# Redesigning a nanobody against ThiS

The target is the thiamine biosynthesis protein ThiS from Capnocytophaga.

Target sequence: MEITINNQSVHFEKQPLLEELVLSFTSGKINGIAVALNGKVIAKEQWTATLVNTSDNVLIITATQGG

Starting nanobody, numbered sequentially along the chain: QVQLVESGGGLAKPGGSLRLSCVATGTISNIKSAGWYRQAPGKDRELVAEITSGGSTNYADSVKGRFTISRDDAKNAVYLQMSDLKSEDTAVYYCNILLPSRYLSPGGSIRYWGQGTRVTVSS

The two are predicted to dock like this:
């Protein structure tokens, strides 16, 4: 199944949960990020309950925090 | 995050050559396979060439003997050397790589695609 993450086309062999997708894309570095699915922000506690479908658009935004 | 940056496209004359490059950036390890697909106007995207981590290659019949795929794992790069170009090679060329992810079911992998580089072959 093909989806778009940060304007990049990616293909998953099986339908992923949003959490799996975010962890894969960020290599597990999720502190300070926000995630939107098809233009709607999804809270971190909802990621394990959110399925991603073919042609969905996921936006992963890194919030900059003082270093 | 994984990003693919394609380059080397452009205008060529029949019989000419171009070398496409695709560099993967981000956290990259163990590229399982890499490849080039192309899409001509009004046609479906088709496989051009692919290369596995073991070095096995597969080519579309239409490009055998003219195109060569290679990879440089130290640079996370994939190349397509195109020679003896023909007008039918005109298309947008897309790089892809297949990467494992420990965050998916065991053995799970993700295929990442570039945004494409245009190749035009005309007189």
């Amino acid at each position: 199944m093909e989806i778009t993450i940060n304007n990049q086309s990616v293909h998953f062999e099986k339908q992923p949960l949003l959490e799996e997708l975010v962890l894969s894309f960020t290599s597990g570095k999720i502190n300070g990020i926000a995630v939107a699915l098809n233009g709607k922000v999804i809270a971190k506690e909802q990621w394990t309950a959110t399925l991603v479908n073919t042609s969905d658009n996921v936006l992963i935004i890194t919030a900059t925090q003082g270093g | 995050q994984v990003q693919l940056v394609e380059s080397g496209g452009g205008l060529a004359k029949p019989g000419g050559s171009l070398r496409l490059s695709c560099v993967a950036t981000g956290t990259i390890s163990n590229i399982k396979s890499a490849g080039w697909y192309r899409q001509a106007p009004g046609k479906d995207r088709e496989l051009v060439a692919e290369i596995t981590s073991g070095g096995s290659t597969n080519y579309a019949d239409s490009v055998k003997g003219r195109f060569t795929i290679s990879r440089d794992d130290a640079k996370n790069a994939v190349y397509l050397q195109m020679s003896d170009l023909k007008s039918e090679d005109t298309a947008v060329y897309y790089c892809n790589i297949l990467l494992p992810s420990r965050y998916l079911s065991p053995g799970g992998s993700i295929r990442y695609w570039g945004q494409g580089t245009r190749v035009t072959v005309s007189s």

Every structure here is computed, and every binding outcome is inferred from those models rather than measured.

## Trial 1: isoleucine 110 to threonine

The starting nanobody is our first template, meaning the best design so far. Its Ile110, in CDR3, rests against the target's Phe12. Threonine here is predicted to weaken binding, so isoleucine stays. The variant cannot be placed on the target with confidence, but a smaller, more polar side chain probably covers the aromatic ring less well.

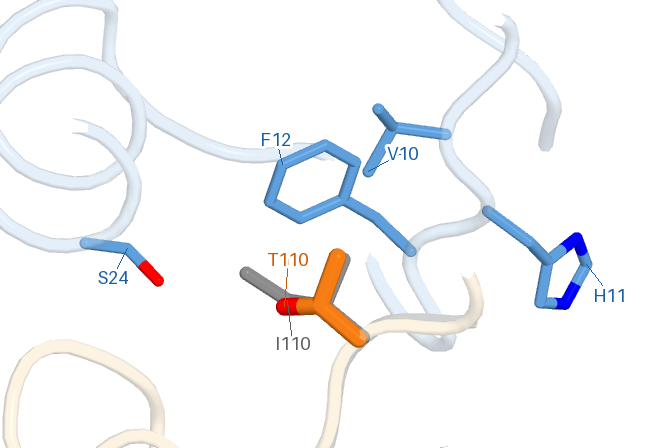
Isoleucine 110 to threonine, with the old side chain gray, the new one orange and target residues Val10, His11, Phe12 and Ser24 blue. Here and below, any dashes link polar atoms that lie close in one sampled model; the discussion ignores those that don't recur across predictions.

## Trial 2: asparagine 30 to serine

The nanobody's Asn30 lies in CDR1 and has no consistent contact with ThiS. With serine, predicted binding is essentially unchanged, and the template is kept. Serine finds no partner either, as one might expect for an exchange of small polar residues outside the interface.

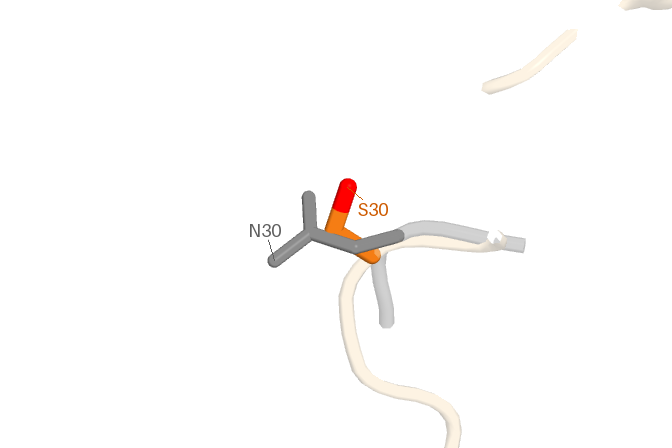
Asparagine 30 to serine, with no target residue near enough to draw.

## Trial 3: glycine 108 to glutamate

Gly108 in CDR3 only grazes the target's Glu13. The glutamate replacement is predicted to strengthen binding and enters the template.

Glu108 lies against the target's Glu13 and Lys14 and hydrogen bonds to the Lys14 backbone. Elsewhere, the nanobody's Leu104 picks up target Glu20, while its Tyr103 loses contact with target Ser24. The added packing and hydrogen bond seem to outweigh the cost of bringing a negative charge close to Glu13.

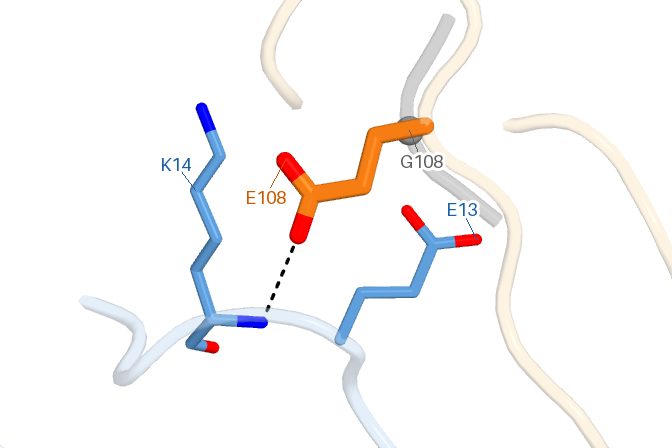
Glycine 108 to glutamate, beside target residues Glu13 and Lys14.

## Trial 4: asparagine 58 to aspartate

Asn58, in CDR2, makes no lasting contact with the target. Aspartate is predicted to be neutral and is not adopted. It too stays clear of ThiS, so the new charge presumably has little to attract or repel across the interface.

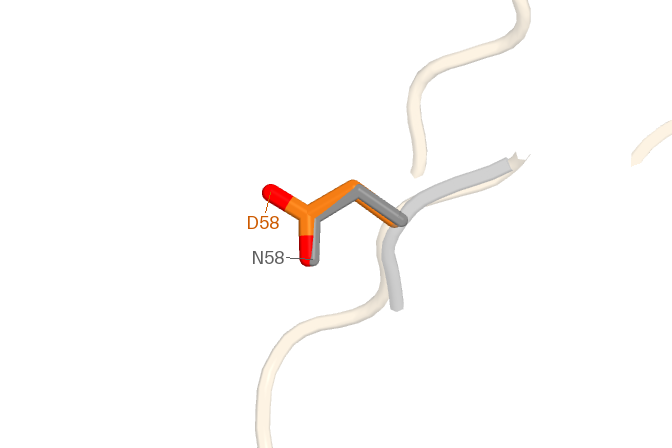
Asparagine 58 to aspartate, with no target residue within drawing range.

## Trial 5: tyrosine 103 to valine

Tyr103 in CDR3 sits against the target's helical Leu23 and the following loop residues Ser27 and Gly28. With valine, predicted affinity is far lower, and the template keeps tyrosine. No reliable binding geometry emerges. A short, branched side chain probably cannot span this patch as a broad ring does.

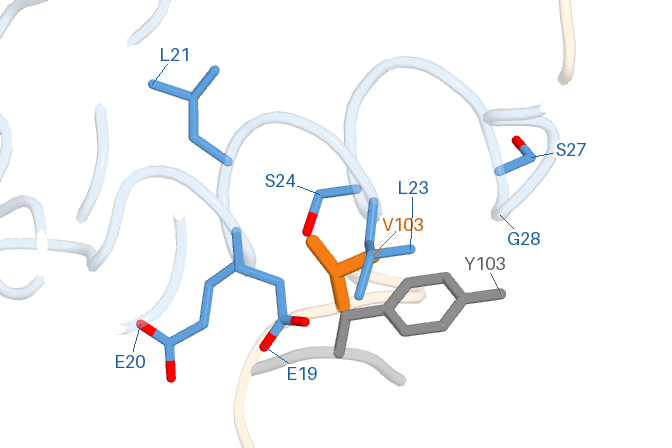
Tyrosine 103 to valine, superimposed on the template's pose, with target residues including Leu23, Ser24, Ser27 and Gly28.

## Trial 6: proline 100 to tyrosine

Pro100 belongs to CDR3 but has no regular partner on ThiS. The tyrosine variant ranks about level with the template and is set aside. Its ring does not engage the target, which may explain why so different a residue is tolerated. A hydrogen bond appears between the nanobody's Ser109 and target Glu13, without evident benefit.

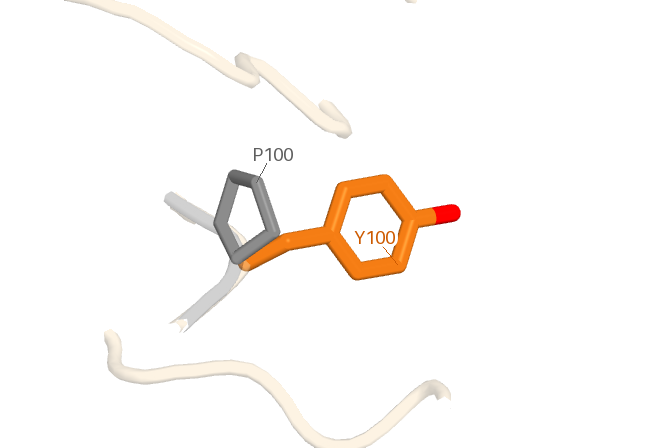
Proline 100 to tyrosine, with no target residue close enough to show.

## Trial 7: tyrosine 103 to leucine

Leucine now replaces the nanobody's Tyr103, whose partners on the target are Leu23, Ser27 and Gly28. Predicted binding is greatly reduced, so tyrosine remains. The modelled complex is too uncertain to read contacts from. Taken with valine, this suggests that hydrophobicity alone is insufficient, and that the site favors tyrosine's reach, flat ring or hydroxyl.

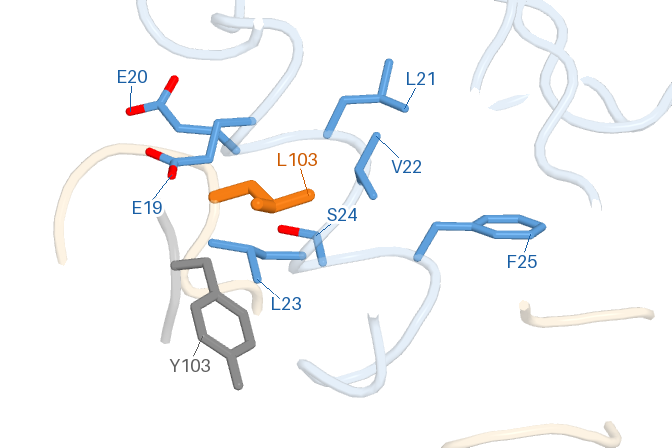
Tyrosine 103 to leucine, laid onto the template's pose, with target residues Glu19 through Phe25.

## Trial 8: serine 105 to proline

Ser105 in CDR3 makes only glancing contact with the target's Lys14. Proline leaves predicted affinity about the same, and the template stands.

Pro105 just brushes target Glu20, and the nanobody's Tyr103 regains target Ser24. Against that, its Val2 loses a backbone hydrogen bond to target Gln8, and its Glu108 loses both the packing against target Glu13 and the bond to the Lys14 backbone. These shifts may offset one another, or simply matter little.

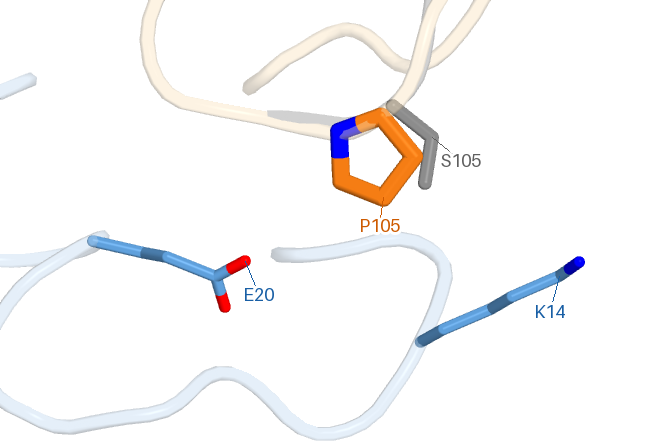
Serine 105 to proline, near target residues Lys14 and Glu20.

## Trial 9: isoleucine 31 to leucine

Ile31, in CDR1, has no persistent contact with ThiS. The leucine variant ranks higher and becomes the template. Leu31 does not engage the target either, so the contacts do not explain the gain. Moving the side chain's branch point might help CDR1 settle against the rest of the nanobody, but that is conjecture.

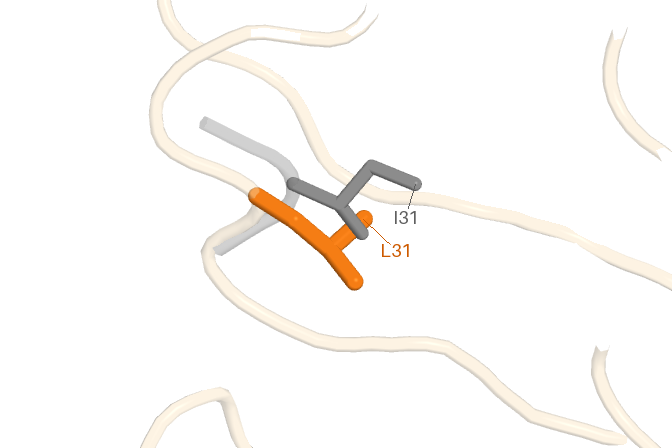
Isoleucine 31 to leucine, with no target residue near enough to appear.

## Trial 10: alanine 34 to methionine

Ala34 is another CDR1 residue without a stable target contact. Methionine is predicted to be beneficial and is carried forward alongside Glu108 and Leu31.

Met34 itself stays off the target. However, the nanobody's Trp113 gains a hydrogen bond to target Glu2, and its Gln1 recovers a main-chain hydrogen bond with target Phe25 that the starting design also has. The effect looks indirect, perhaps through internal packing that adjusts the binding face.

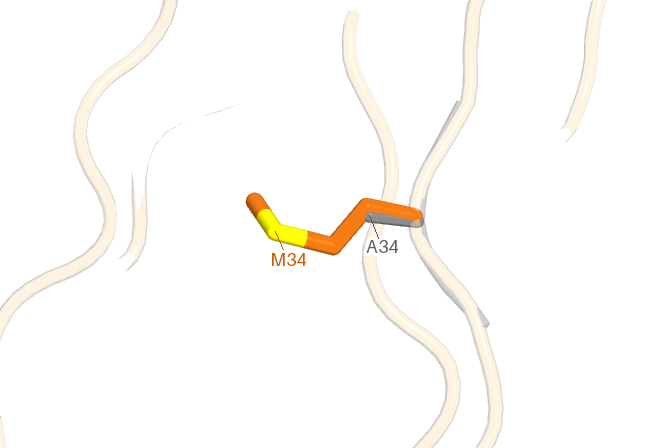
Alanine 34 to methionine, with no target residue close enough to include.

## Trial 11: tyrosine 112 to glutamine

Tyr112, at the end of CDR3, leans on Val10 in a target strand. Glutamine is predicted to be strongly deleterious and is not kept.

Gln112 still touches Val10, and it also packs against and hydrogen bonds to target Gln8. The nanobody's Ile110 now reaches Val10 as well. These extra contacts do not account for the loss, but a flexible amide is plausibly a poor substitute for an aromatic ring over a hydrophobic side chain.

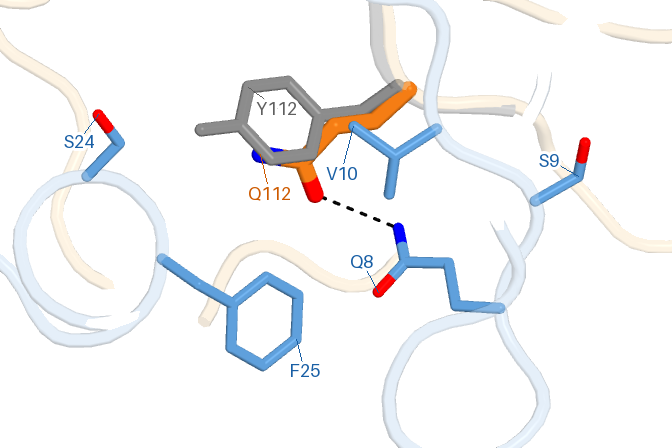
Tyrosine 112 to glutamine, with target residues Gln8, Ser9, Val10, Ser24 and Phe25.

## Trial 12: leucine 104 to glycine

Leu104 in CDR3 nestles against the target's Phe12 and Glu20. The glycine variant ranks far lower, leaving the template as it is. The prediction settles on no trustworthy arrangement of the two chains. Removing the side chain probably uncovers part of Phe12, and glycine may also loosen the loop beside the nanobody's Tyr103.

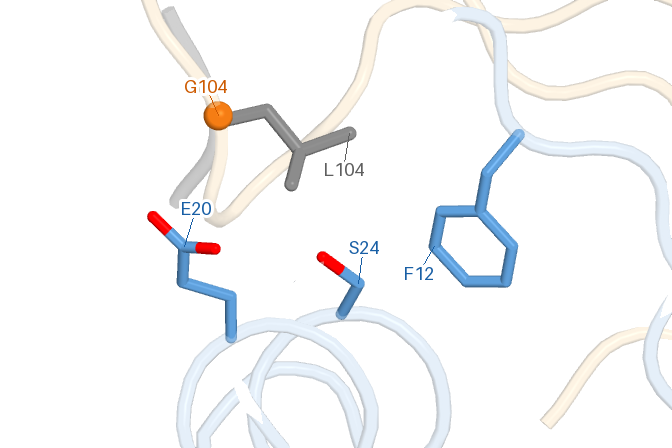
Leucine 104 to glycine, overlaid on the template's pose, with target residues Phe12, Glu20 and Ser24.

## Trial 13: isoleucine 110 to glutamine

The nanobody's Ile110 still contacts target Phe12 in the current template. Replacing it with glutamine is predicted to weaken binding sharply, so isoleucine is retained. Gln110 touches both Val10 and Phe12 on the target, so reach does not seem to be the problem. The simplest reading of threonine and glutamine together is that this greasy surface disfavors a polar partner.

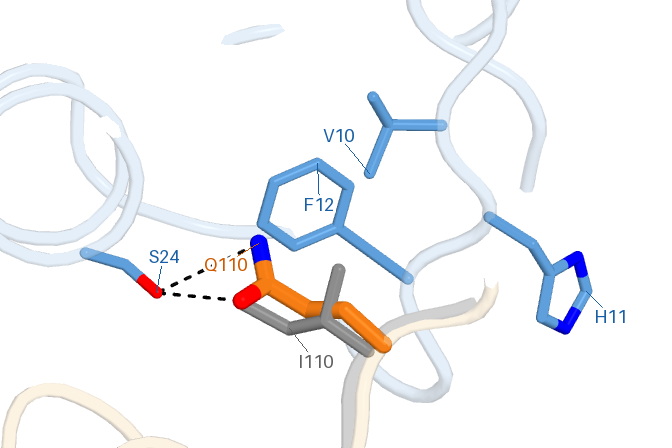
Isoleucine 110 to glutamine, with target residues Val10, His11, Phe12 and Ser24.

## Trial 14: serine 109 to glutamine

Ser109 in CDR3 hydrogen bonds through its backbone to the target's Glu13. Predicted binding is effectively unchanged with glutamine, and serine stays in the template. Gln109 makes the same bond, which presumably depends little on the side chain.

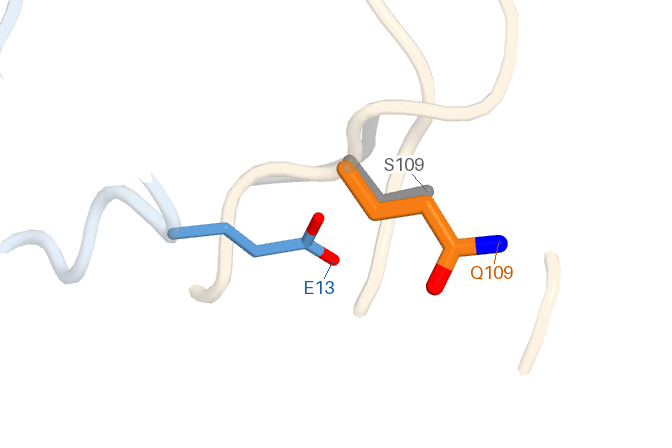
Serine 109 to glutamine, next to target residue Glu13.

## Trial 15: tyrosine 103 to valine

Valine is tried on a template that now carries Leu31 and Met34, with Tyr103 still against the target's Leu23, Ser27 and Gly28. Predicted affinity is again much lower, and the replacement is dropped. As before, the variant has no dependable placement. The CDR1 changes apparently cannot compensate for losing the tyrosine.

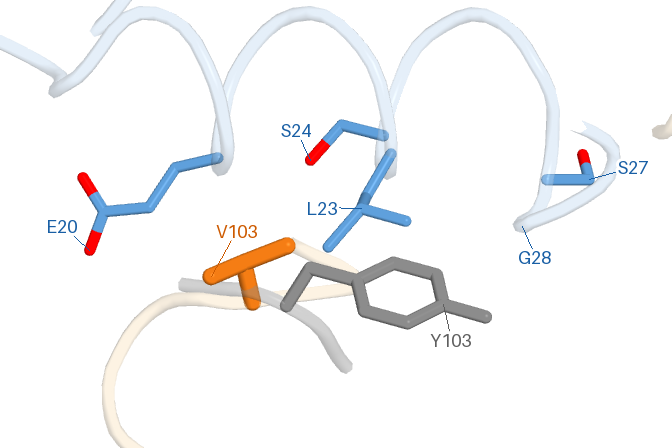
Tyrosine 103 to valine, placed on the template's pose, with target residues Glu20, Leu23, Ser24, Ser27 and Gly28.

## Trial 16: arginine 111 to histidine

Arg111 in CDR3 pairs with the target's His11 through a hydrogen bond between their backbones. Histidine greatly reduces predicted binding, so the template keeps arginine.

His111 preserves that bond, but the nanobody's Trp113 loses its hydrogen bond to target Glu2. This hardly explains so large a drop by itself. Arginine's length or positive charge may help on a target with several glutamates at the site, although no salt bridge from it is seen.

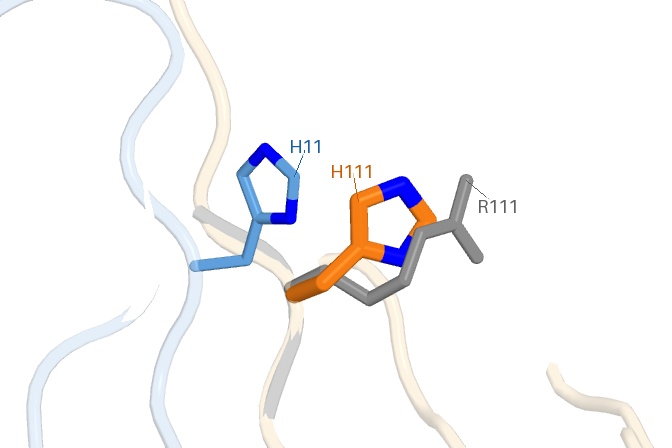
Arginine 111 to histidine, beside target residue His11.

## The final design

The best design is the template from trial 10, combining glycine 108 to glutamate, isoleucine 31 to leucine and alanine 34 to methionine. It ranks far higher than the starting nanobody, and its interface is predicted with moderate confidence.

Final sequence: QVQLVESGGGLAKPGGSLRLSCVATGTISNLKSMGWYRQAPGKDRELVAEITSGGSTNYADSVKGRFTISRDDAKNAVYLQMSDLKSEDTAVYYCNILLPSRYLSPGESIRYWGQGTRVTVSS

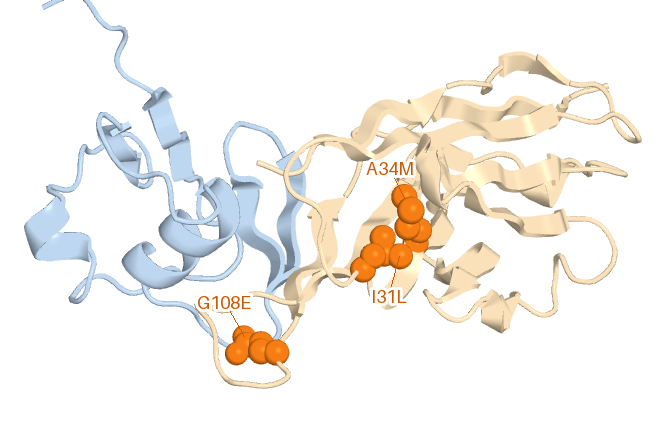
The whole final complex, with ThiS pale blue, the nanobody pale orange and the side chains that differ from the start as orange spheres.

## What ThiS wants from a binder

The predictions favor a binder that runs along the target strand from Gln8 to Phe12 while covering the neighboring helix. The nanobody's Arg111 and Trp113 pair their backbones with target His11 and Ser9. Its Gln1 and Val2 add bonds to target Phe25 and Gln8, and its Ser101 bonds to target Ser24, though of these positions only 111 is probed.

CDR3 supplies the side chains that appear to carry the interface. The models prefer tyrosine at 103 against target Leu23, Ser27 and Gly28, hydrophobic Leu104 and Ile110 around target Phe12, and an aromatic Tyr112 on target Val10. They also favor arginine over histidine at 111 and glutamate over glycine at 108, where it reaches the backbone of target Lys14. In CDR1, Leu31 and Met34 improve predicted binding without steadily touching ThiS, while the replacements tried at nanobody positions 30, 58, 100, 105 and 109 make little difference.

The predictions argue against trading the binder's Tyr103 for a smaller aliphatic residue, stripping the side chain from Leu104, or putting polar, nonaromatic residues at 110 and 112, even when they make additional contacts.